Side-chain swaps in a minibinder for FliS

The target is the flagellar secretion chaperone FliS.

Target sequence: MSTQAQLRSRYAREAVTTATPAQLVVMLYDRFLKDLSTAETALGSNDIAASHSSLMHAQEIVRELRSSLDTSIWKEGESLARLYDWVLEELMAANLEKDATHVTNARDVMQPLRDTWAEVTRSGITGEK

Starting binder sequence: DDEIVDGGLTRRQREILDLADRFFDKLREAIRNPGSQLSRDFLRYFRSIHGDDDSLRDRLLFN

Structure prediction before any mutation:
Amino acid sequence: MSTQAQLRSRYAREAVTTATPAQLVVMLYDRFLKDLSTAETALGSNDIAASHSSLMHAQEIVRELRSSLDTSIWKEGESLARLYDWVLEELMAANLEKDATHVTNARDVMQPLRDTWAEVTRSGITGEK
Amino acid sequence: DDEIVDGGLTRRQREILDLADRFFDKLREAIRNPGSQLSRDFLRYFRSIHGDDDSLRDRLLFN
Repeated sequence: MSTQAQLRSRYAREAVTTATPAQLVVMLYDRFLKDLSTAETALGSNDIAASHSSLMHAQEIVRELRSSLDTSIWKEGESLARLYDWVLEELMAANLEKDATHVTNARDVMQPLRDTWAEVTRSGITGEK
Repeated sequence: DDEIVDGGLTRRQREILDLADRFFDKLREAIRNPGSQLSRDFLRYFRSIHGDDDSLRDRLLFN
């Protein structure tokens, strides 16, 4: 790892460590969408190992996001949980069938969610400073 | 519901996109109405994340 890569890695770790809950969610969505782009490229080039790795990591992100939901304290969380479950099904299908159409379907749900979450962080709705 | 319906979507895809649209509307409503019950519900969610920060943060650092 080069010296510049070491500095970027340390900087990224500091940003993750200091992120508020709302910022953390947006950062997770951004990483998820990056994984989808990597998967699409890998599927298009028939790179099975790269597509599998990227799709598995994307699934892990969604599983973590889903496990963070407590629908007993947040009613709209039930809708989000259903969206996450469907996304997981699409990503599993993308990996099993090696079909990027399922990746597009997942992005069509998760990209607008990311954009709306980012709006939430800018709005001050969280009340955090 | 794998069968194609209006717009070239399966019934299930249509239902999911409709659910997503309703969820987006709820988020935007919360943004427009600080202090509402809906806003307080979203705040409750964000506060609940704090207890498992390491697990979620690890996902961002995993390559």

Every structure and binding outcome described here is a computational prediction, not a measurement.

Step 1. Binder R59, in helix 3, lies against target E60 and E64 and makes a backbone hydrogen bond to H57. What does R59F do? Prediction: The modelled interaction gets stronger, and this variant becomes the parent sequence. F59 loses the hydrogen bond but keeps both glutamate contacts and adds target L28 and I61, nonpolar surface that probably suits a ring better than a charged group.

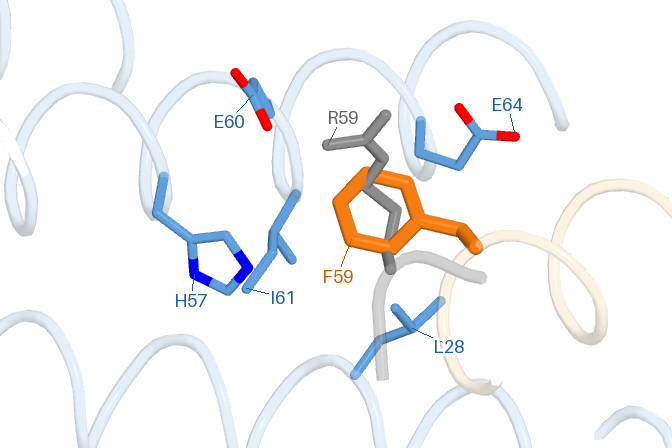
R59F beside target L28, H57, E60, I61 and E64, with the old side chain gray, the new one orange and target residues blue. The close-ups each come from a single predicted structure, whose polar contacts are dashed; some don't hold up in repeat predictions, and the text doesn't count them.

Step 2. In helix 1, binder F23 touches target W74, E76, L80 and L113. How does F23I fare? Prediction: Computed binding goes down. I23 touches only target S79 and L80, suggesting that a short, branched side chain cannot span the space the ring fills.

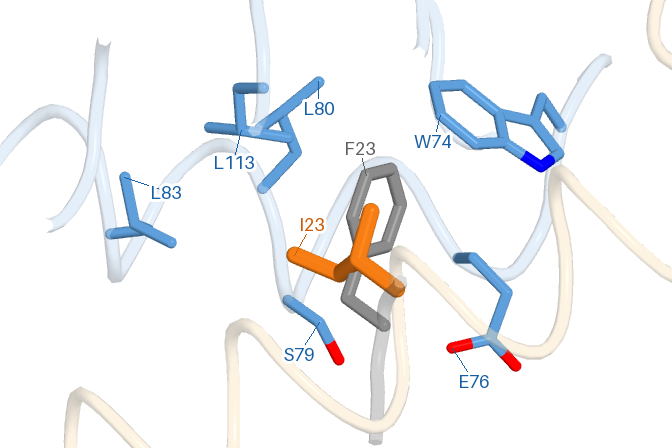
F23I among target W74, E76, S79, L80 and L113.

Step 3. Binder R12 rests on target W86 and forms a salt bridge with E89. What follows from R12H? Prediction: The swap comes out behind. H12 still meets target W86, but the salt bridge is gone, as is the hydrogen bond from binder Q13 to target N105. Shorter and mostly uncharged, histidine is probably a poorer partner for glutamate.

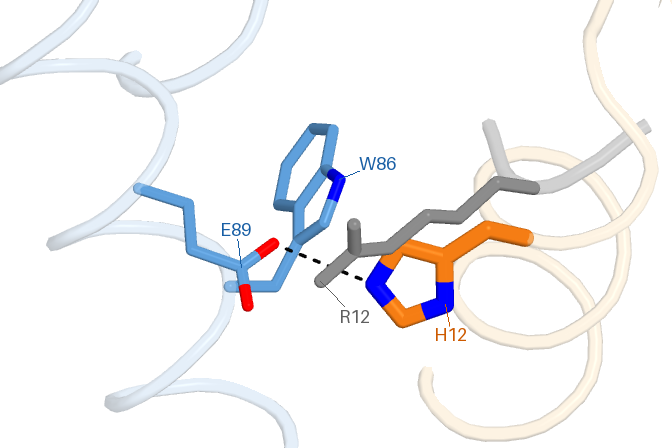
R12H with target W86 and E89.

Step 4. Binder L19 sits against target S79, R82 and L83. What happens with L19Y? Prediction: The modelled interaction gets much weaker. Y19 gains a hydrogen bond to target R82 but leaves L83, and several contacts of binder helix 2 disappear. The bulkier ring may fit poorly enough to shift the binder.

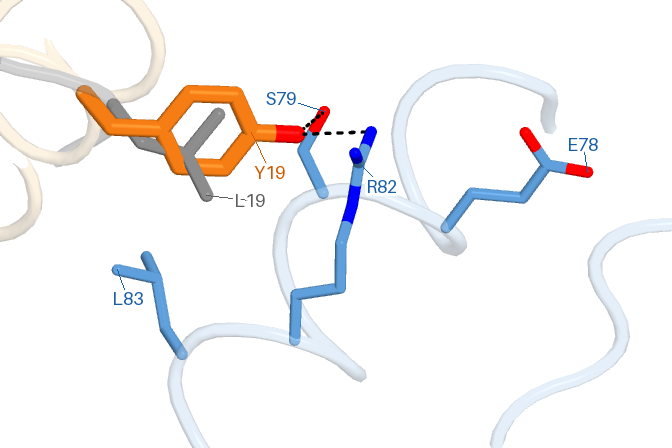
L19Y near target E78, S79, R82 and L83.

Step 5. Binder K26 forms a salt bridge with target E76. How does K26H compare? Prediction: It is expected to destabilize the complex. H26 hydrogen-bonds to the same glutamate, which likely does not make up for the lost pairing of charges.

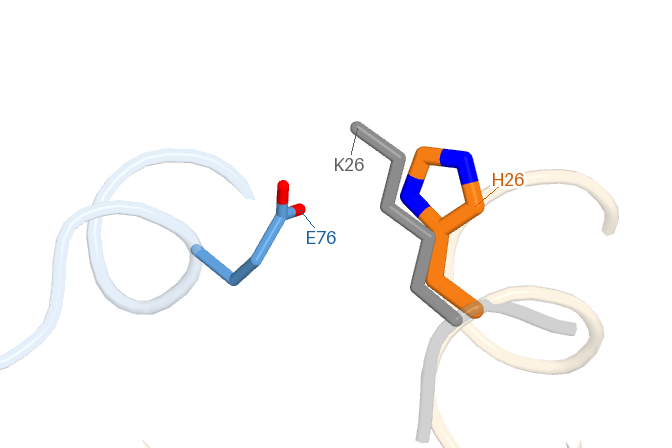
K26H beside target E76.

Step 6. Binder R12 contacts target W86 and E89, while binder A20 touches target L83. What does R12K+A20L do? Prediction: Computed binding drops. K12 keeps both contacts, including the salt bridge, and L20 adds target V109 and L113. Binder Y45 loses its hydrogen bond to target S68, but the contacts give no clear explanation, and neither swap can be singled out.

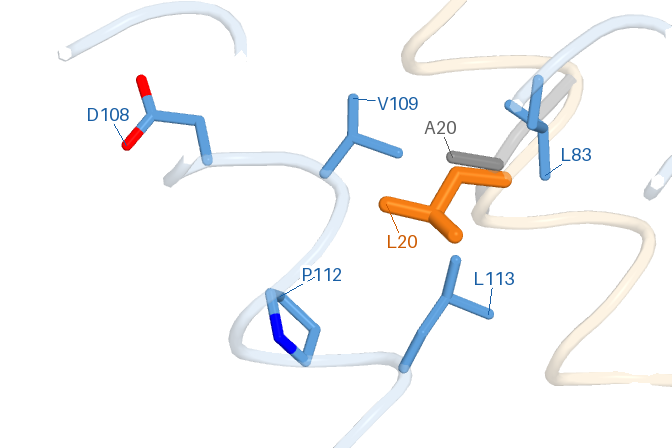
A20L among target L83, V109, P112 and L113.

Step 7. Binder H50 lies on target P21, and binder D53, in a loop, grazes target P21 and L24. What comes of H50V+D53W? Prediction: Computed binding is about level, so the parent sequence stays. V50 has no lasting target contact, while W53 settles on target P21 and V25. Gain and loss may cancel.

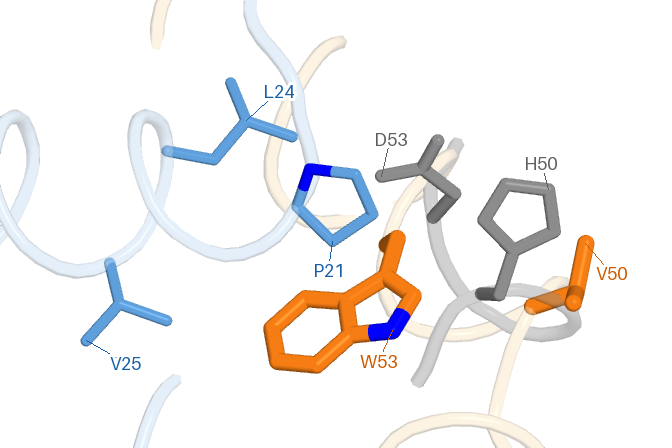
H50V+D53W with target P21, L24 and V25.

Step 8. Binder Y45 touches target L69, W74 and W117 and hydrogen-bonds to S68. Binder L60 nestles among target V16, L24, M27, L28 and R31. How does Y45Q+L60F fare? Prediction: The pair comes out far behind. The binder cannot be placed reliably, so its new contacts are unknown. Losing the ring at 45, crowding at 60, or both could be responsible.

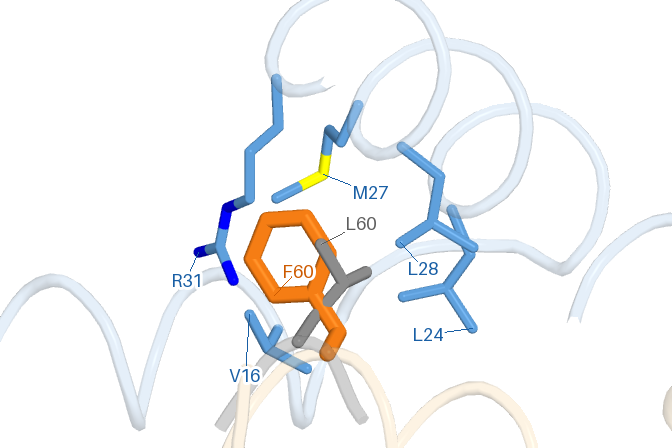
L60F with target V16, L24, M27, L28 and R31.

Step 9. Binder L61 leans on target R13 and V16. What is the effect of L61V? Prediction: The modelled interaction gets weaker. V61 keeps both partners, but binder S55 loses its hydrogen bond to target E64, and binder R57 rests less closely on target T17. The shorter, branched valine may seat helix 3 less well.

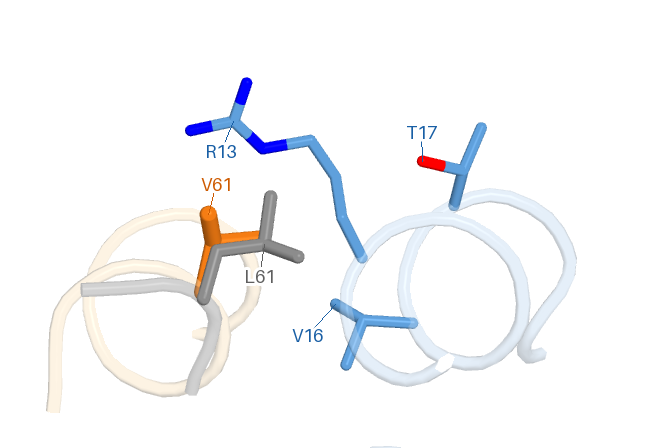
L61V near target R13, V16 and T17.

Step 10. Binder L27 touches target T116, and binder Y45 contacts target S68, L69, W74 and W117. What does L27V+Y45F do? Prediction: Computed binding goes up sharply, and both swaps enter the parent sequence. V27 stays on target T116. F45 gives up target S68 and W117, keeps L69 and W74, and adds D70, G77 and L80, while binder R28 gains a salt bridge to target E119. Without its hydroxyl the ring may settle more snugly, though neither swap is tested alone.

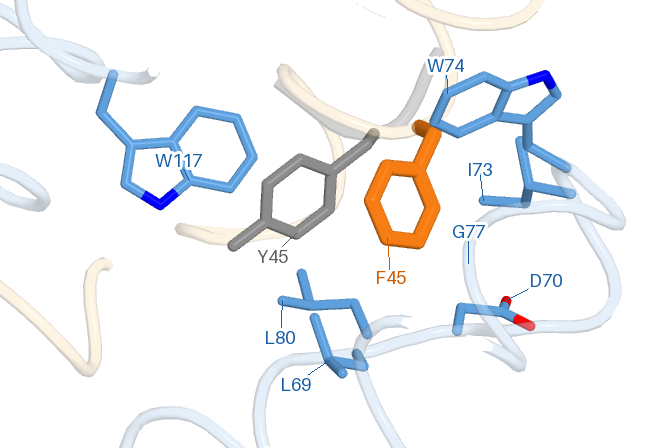
Y45F among target L69, D70, W74, G77, L80 and W117.

Step 11. Binder R57 hydrogen-bonds to the target backbone at V16, T17 and A19 and touches L24. What happens with R57Y? Prediction: The modelled interaction hardly changes, and the swap is not kept. Y57 trades those bonds for contact with target L24, L28 and E64. A new salt bridge from binder D58 to target R13 may help compensate.

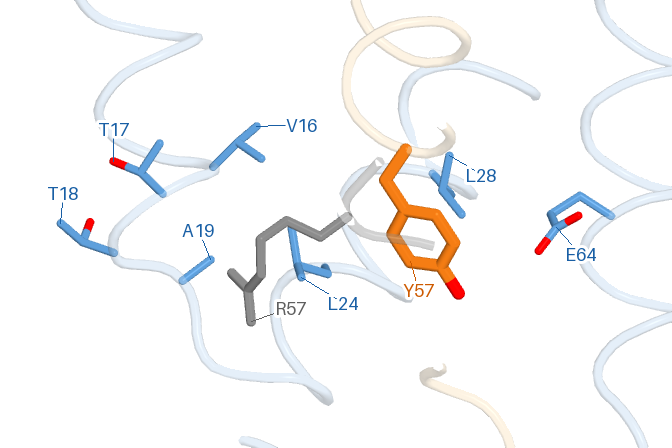
R57Y with target V16, T17, A19, L24, L28 and E64.

Step 12. Binder F59 covers target L28, E60, I61 and E64. How does F59W compare? Prediction: It roughly ties with the parent sequence, which is retained. W59 adds target R31 and H57 and a hydrogen bond to E60, but leaves E64. Either ring seems able to cover the nonpolar patch.

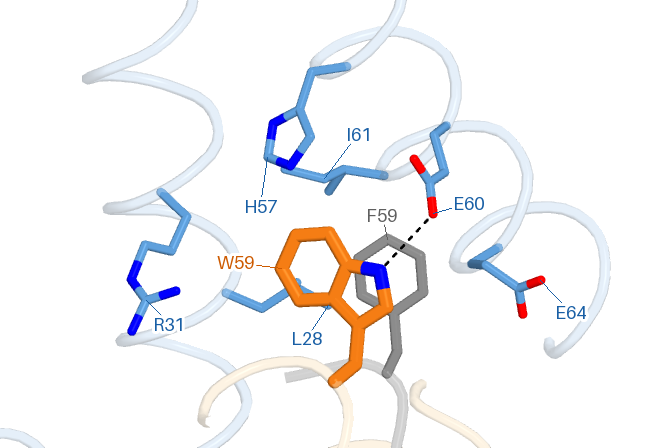
F59W beside target L28, R31, H57, E60, I61 and E64.

Step 13. Binder I49 touches target L69. What follows from I49W? Prediction: Computed binding stays about the same, and I49 remains. W49 also reaches target V25, S68, L80, Y84 and W117 and hydrogen-bonds to the backbone of L65. The contacts do not explain why this wider reach brings no gain.

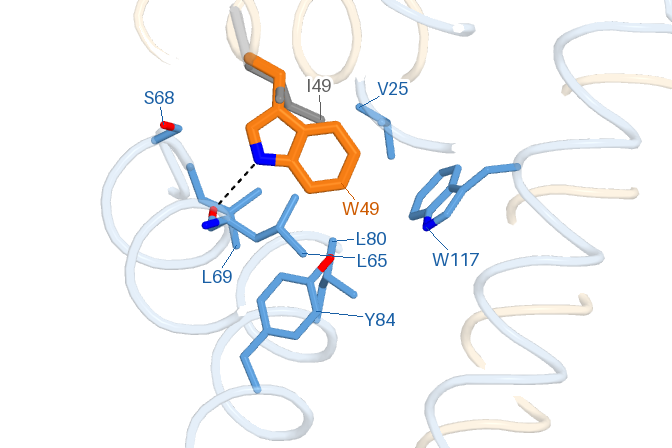
I49W among target V25, L65, S68, L69, L80, Y84 and W117.

Step 14. Binder F42 meets target W74, W117 and V120, and binder F45 meets target L69, D70, W74, G77 and L80. What does F42W+F45Q do? Prediction: The pair is expected to destabilize the complex greatly. W42 touches only target W74 and E76, and Q45 only W74, with a hydrogen bond. Lost hydrophobic packing is the likely cause. Both variants carrying Q45 fall far behind, although neither isolates it.

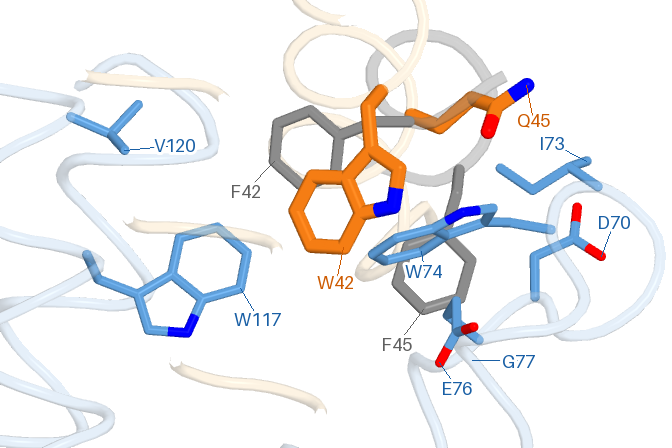
F42W+F45Q with target D70, W74, E76, G77, W117 and V120.

Step 15. Binder L60 contacts target V16, L24, M27, L28 and R31. How does L60V fare? Prediction: The modelled interaction holds about steady, and L60 stays. V60 loses side-chain contact with target M27 and R31 but keeps the others and the backbone hydrogen bond to R31, which apparently suffices.

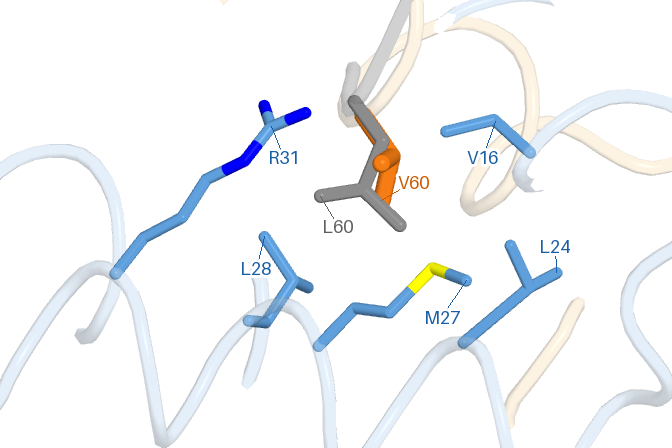
L60V among target V16, L24, M27, L28 and R31.

Step 16. Binder F23 now touches target W74, E76, S79, L80, L113 and W117, while binder S55 only brushes target E64. What comes of F23Y+S55T? Prediction: The pair comes out about even and is not carried forward. Y23 keeps target W74, S79, L80 and L113, and T55 remains peripheral. Set beside F23I, this suggests that the ring is what matters at 23.

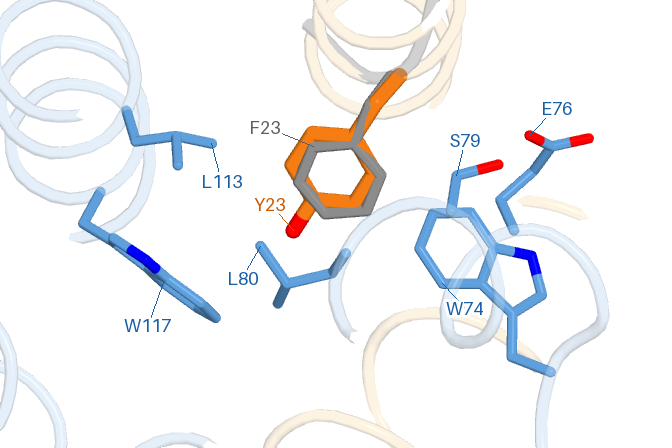
F23Y with target W74, E76, S79, L80, L113 and W117.

Step 17. Binder F24 lies on target P112 and L113. What is the effect of F24N? Prediction: The swap comes out ahead and joins the parent sequence. N24 leaves target P112, keeps L113 and hydrogen-bonds to T116, as binder R28 now does too. A small amide probably suits the threonine hydroxyl better than a phenyl ring does.

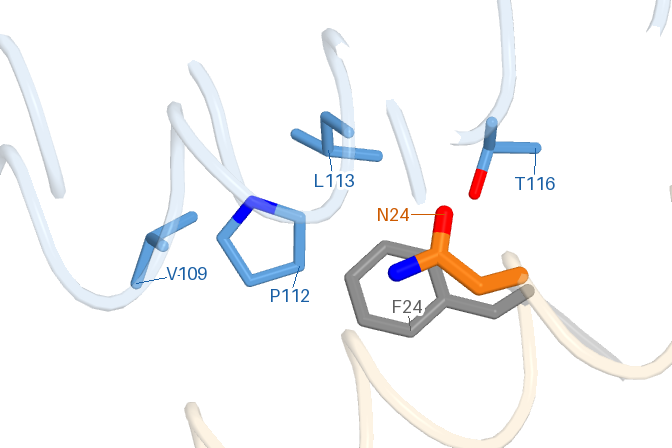
F24N near target V109, P112, L113 and T116.

Step 18. Binder I16 rests on target L83 and W86, and binder D41 on target W74. What does I16N+D41M do? Prediction: Computed binding barely moves, and neither swap is kept. Both new residues retain the old partners, so these positions may be tolerant, or the effects may offset each other.

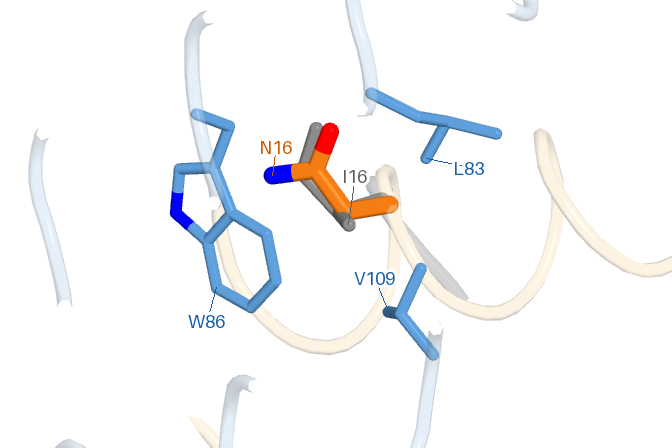
I16N with target L83, W86 and V109.

Step 19. Binder I16 touches target L83 and W86, while binder R28 hydrogen-bonds to target T116 and forms a salt bridge with E119. How does I16V+R28N compare? Prediction: The modelled interaction is much the same, and the parent sequence stands. V16 keeps only target W86, and N28 scarcely reaches target T116 and E119. The contacts leave unexplained why these losses cost so little.

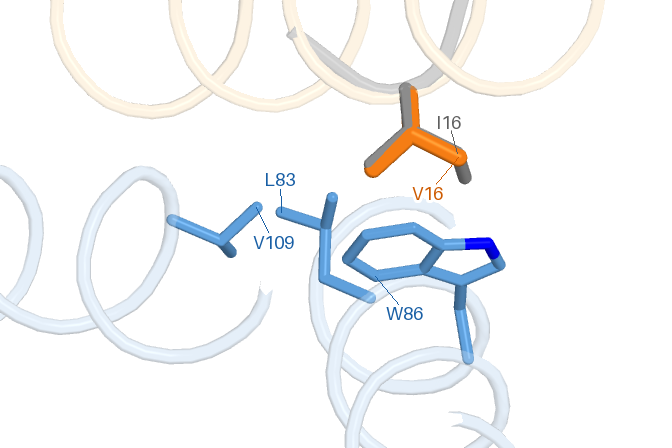
I16V beside target L83, W86 and V109.

The best design overall carries F24N+L27V+Y45F+R59F. It comes out far ahead of the start in the prediction, with a confidently modelled interface.

Final binder sequence: DDEIVDGGLTRRQREILDLADRFNDKVREAIRNPGSQLSRDFLRFFRSIHGDDDSLRDFLLFN

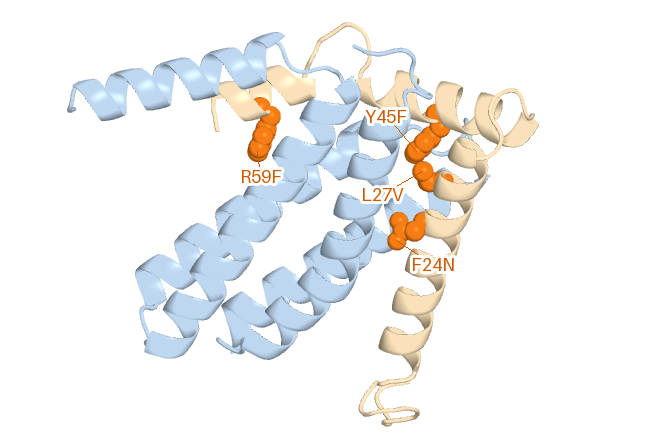
The whole final complex, with the target pale blue, the binder pale orange and side chains that differ from the start as orange spheres.

Against FliS, the predictions favor aromatic rings on the target's nonpolar patches. These are phenylalanine or tyrosine at binder 23 against target W74, L80 and L113, and phenylalanine or tryptophan at binder 59 against target L28 and I61. Paired swaps also support phenylalanines at binder 42 and 45, around target W74, together with valine at binder 27. Leucine is preferred to the alternatives tried at binder 19 and 61.

The favored polar residues each face a matching partner: binder R12 near target E89 (though the final model lacks that salt bridge), binder K26 by target E76, and binder N24 by target T116. Binder positions 16, 49 and 57 appear more forgiving, and 60 accepts leucine or valine.

The predictions argue against histidine at binder 12 or 26, tyrosine at 19, isoleucine at 23, valine at 61, the pair R12K+A20L and, probably, glutamine at 45. They also show that extra contacts from a bigger side chain need not raise computed binding.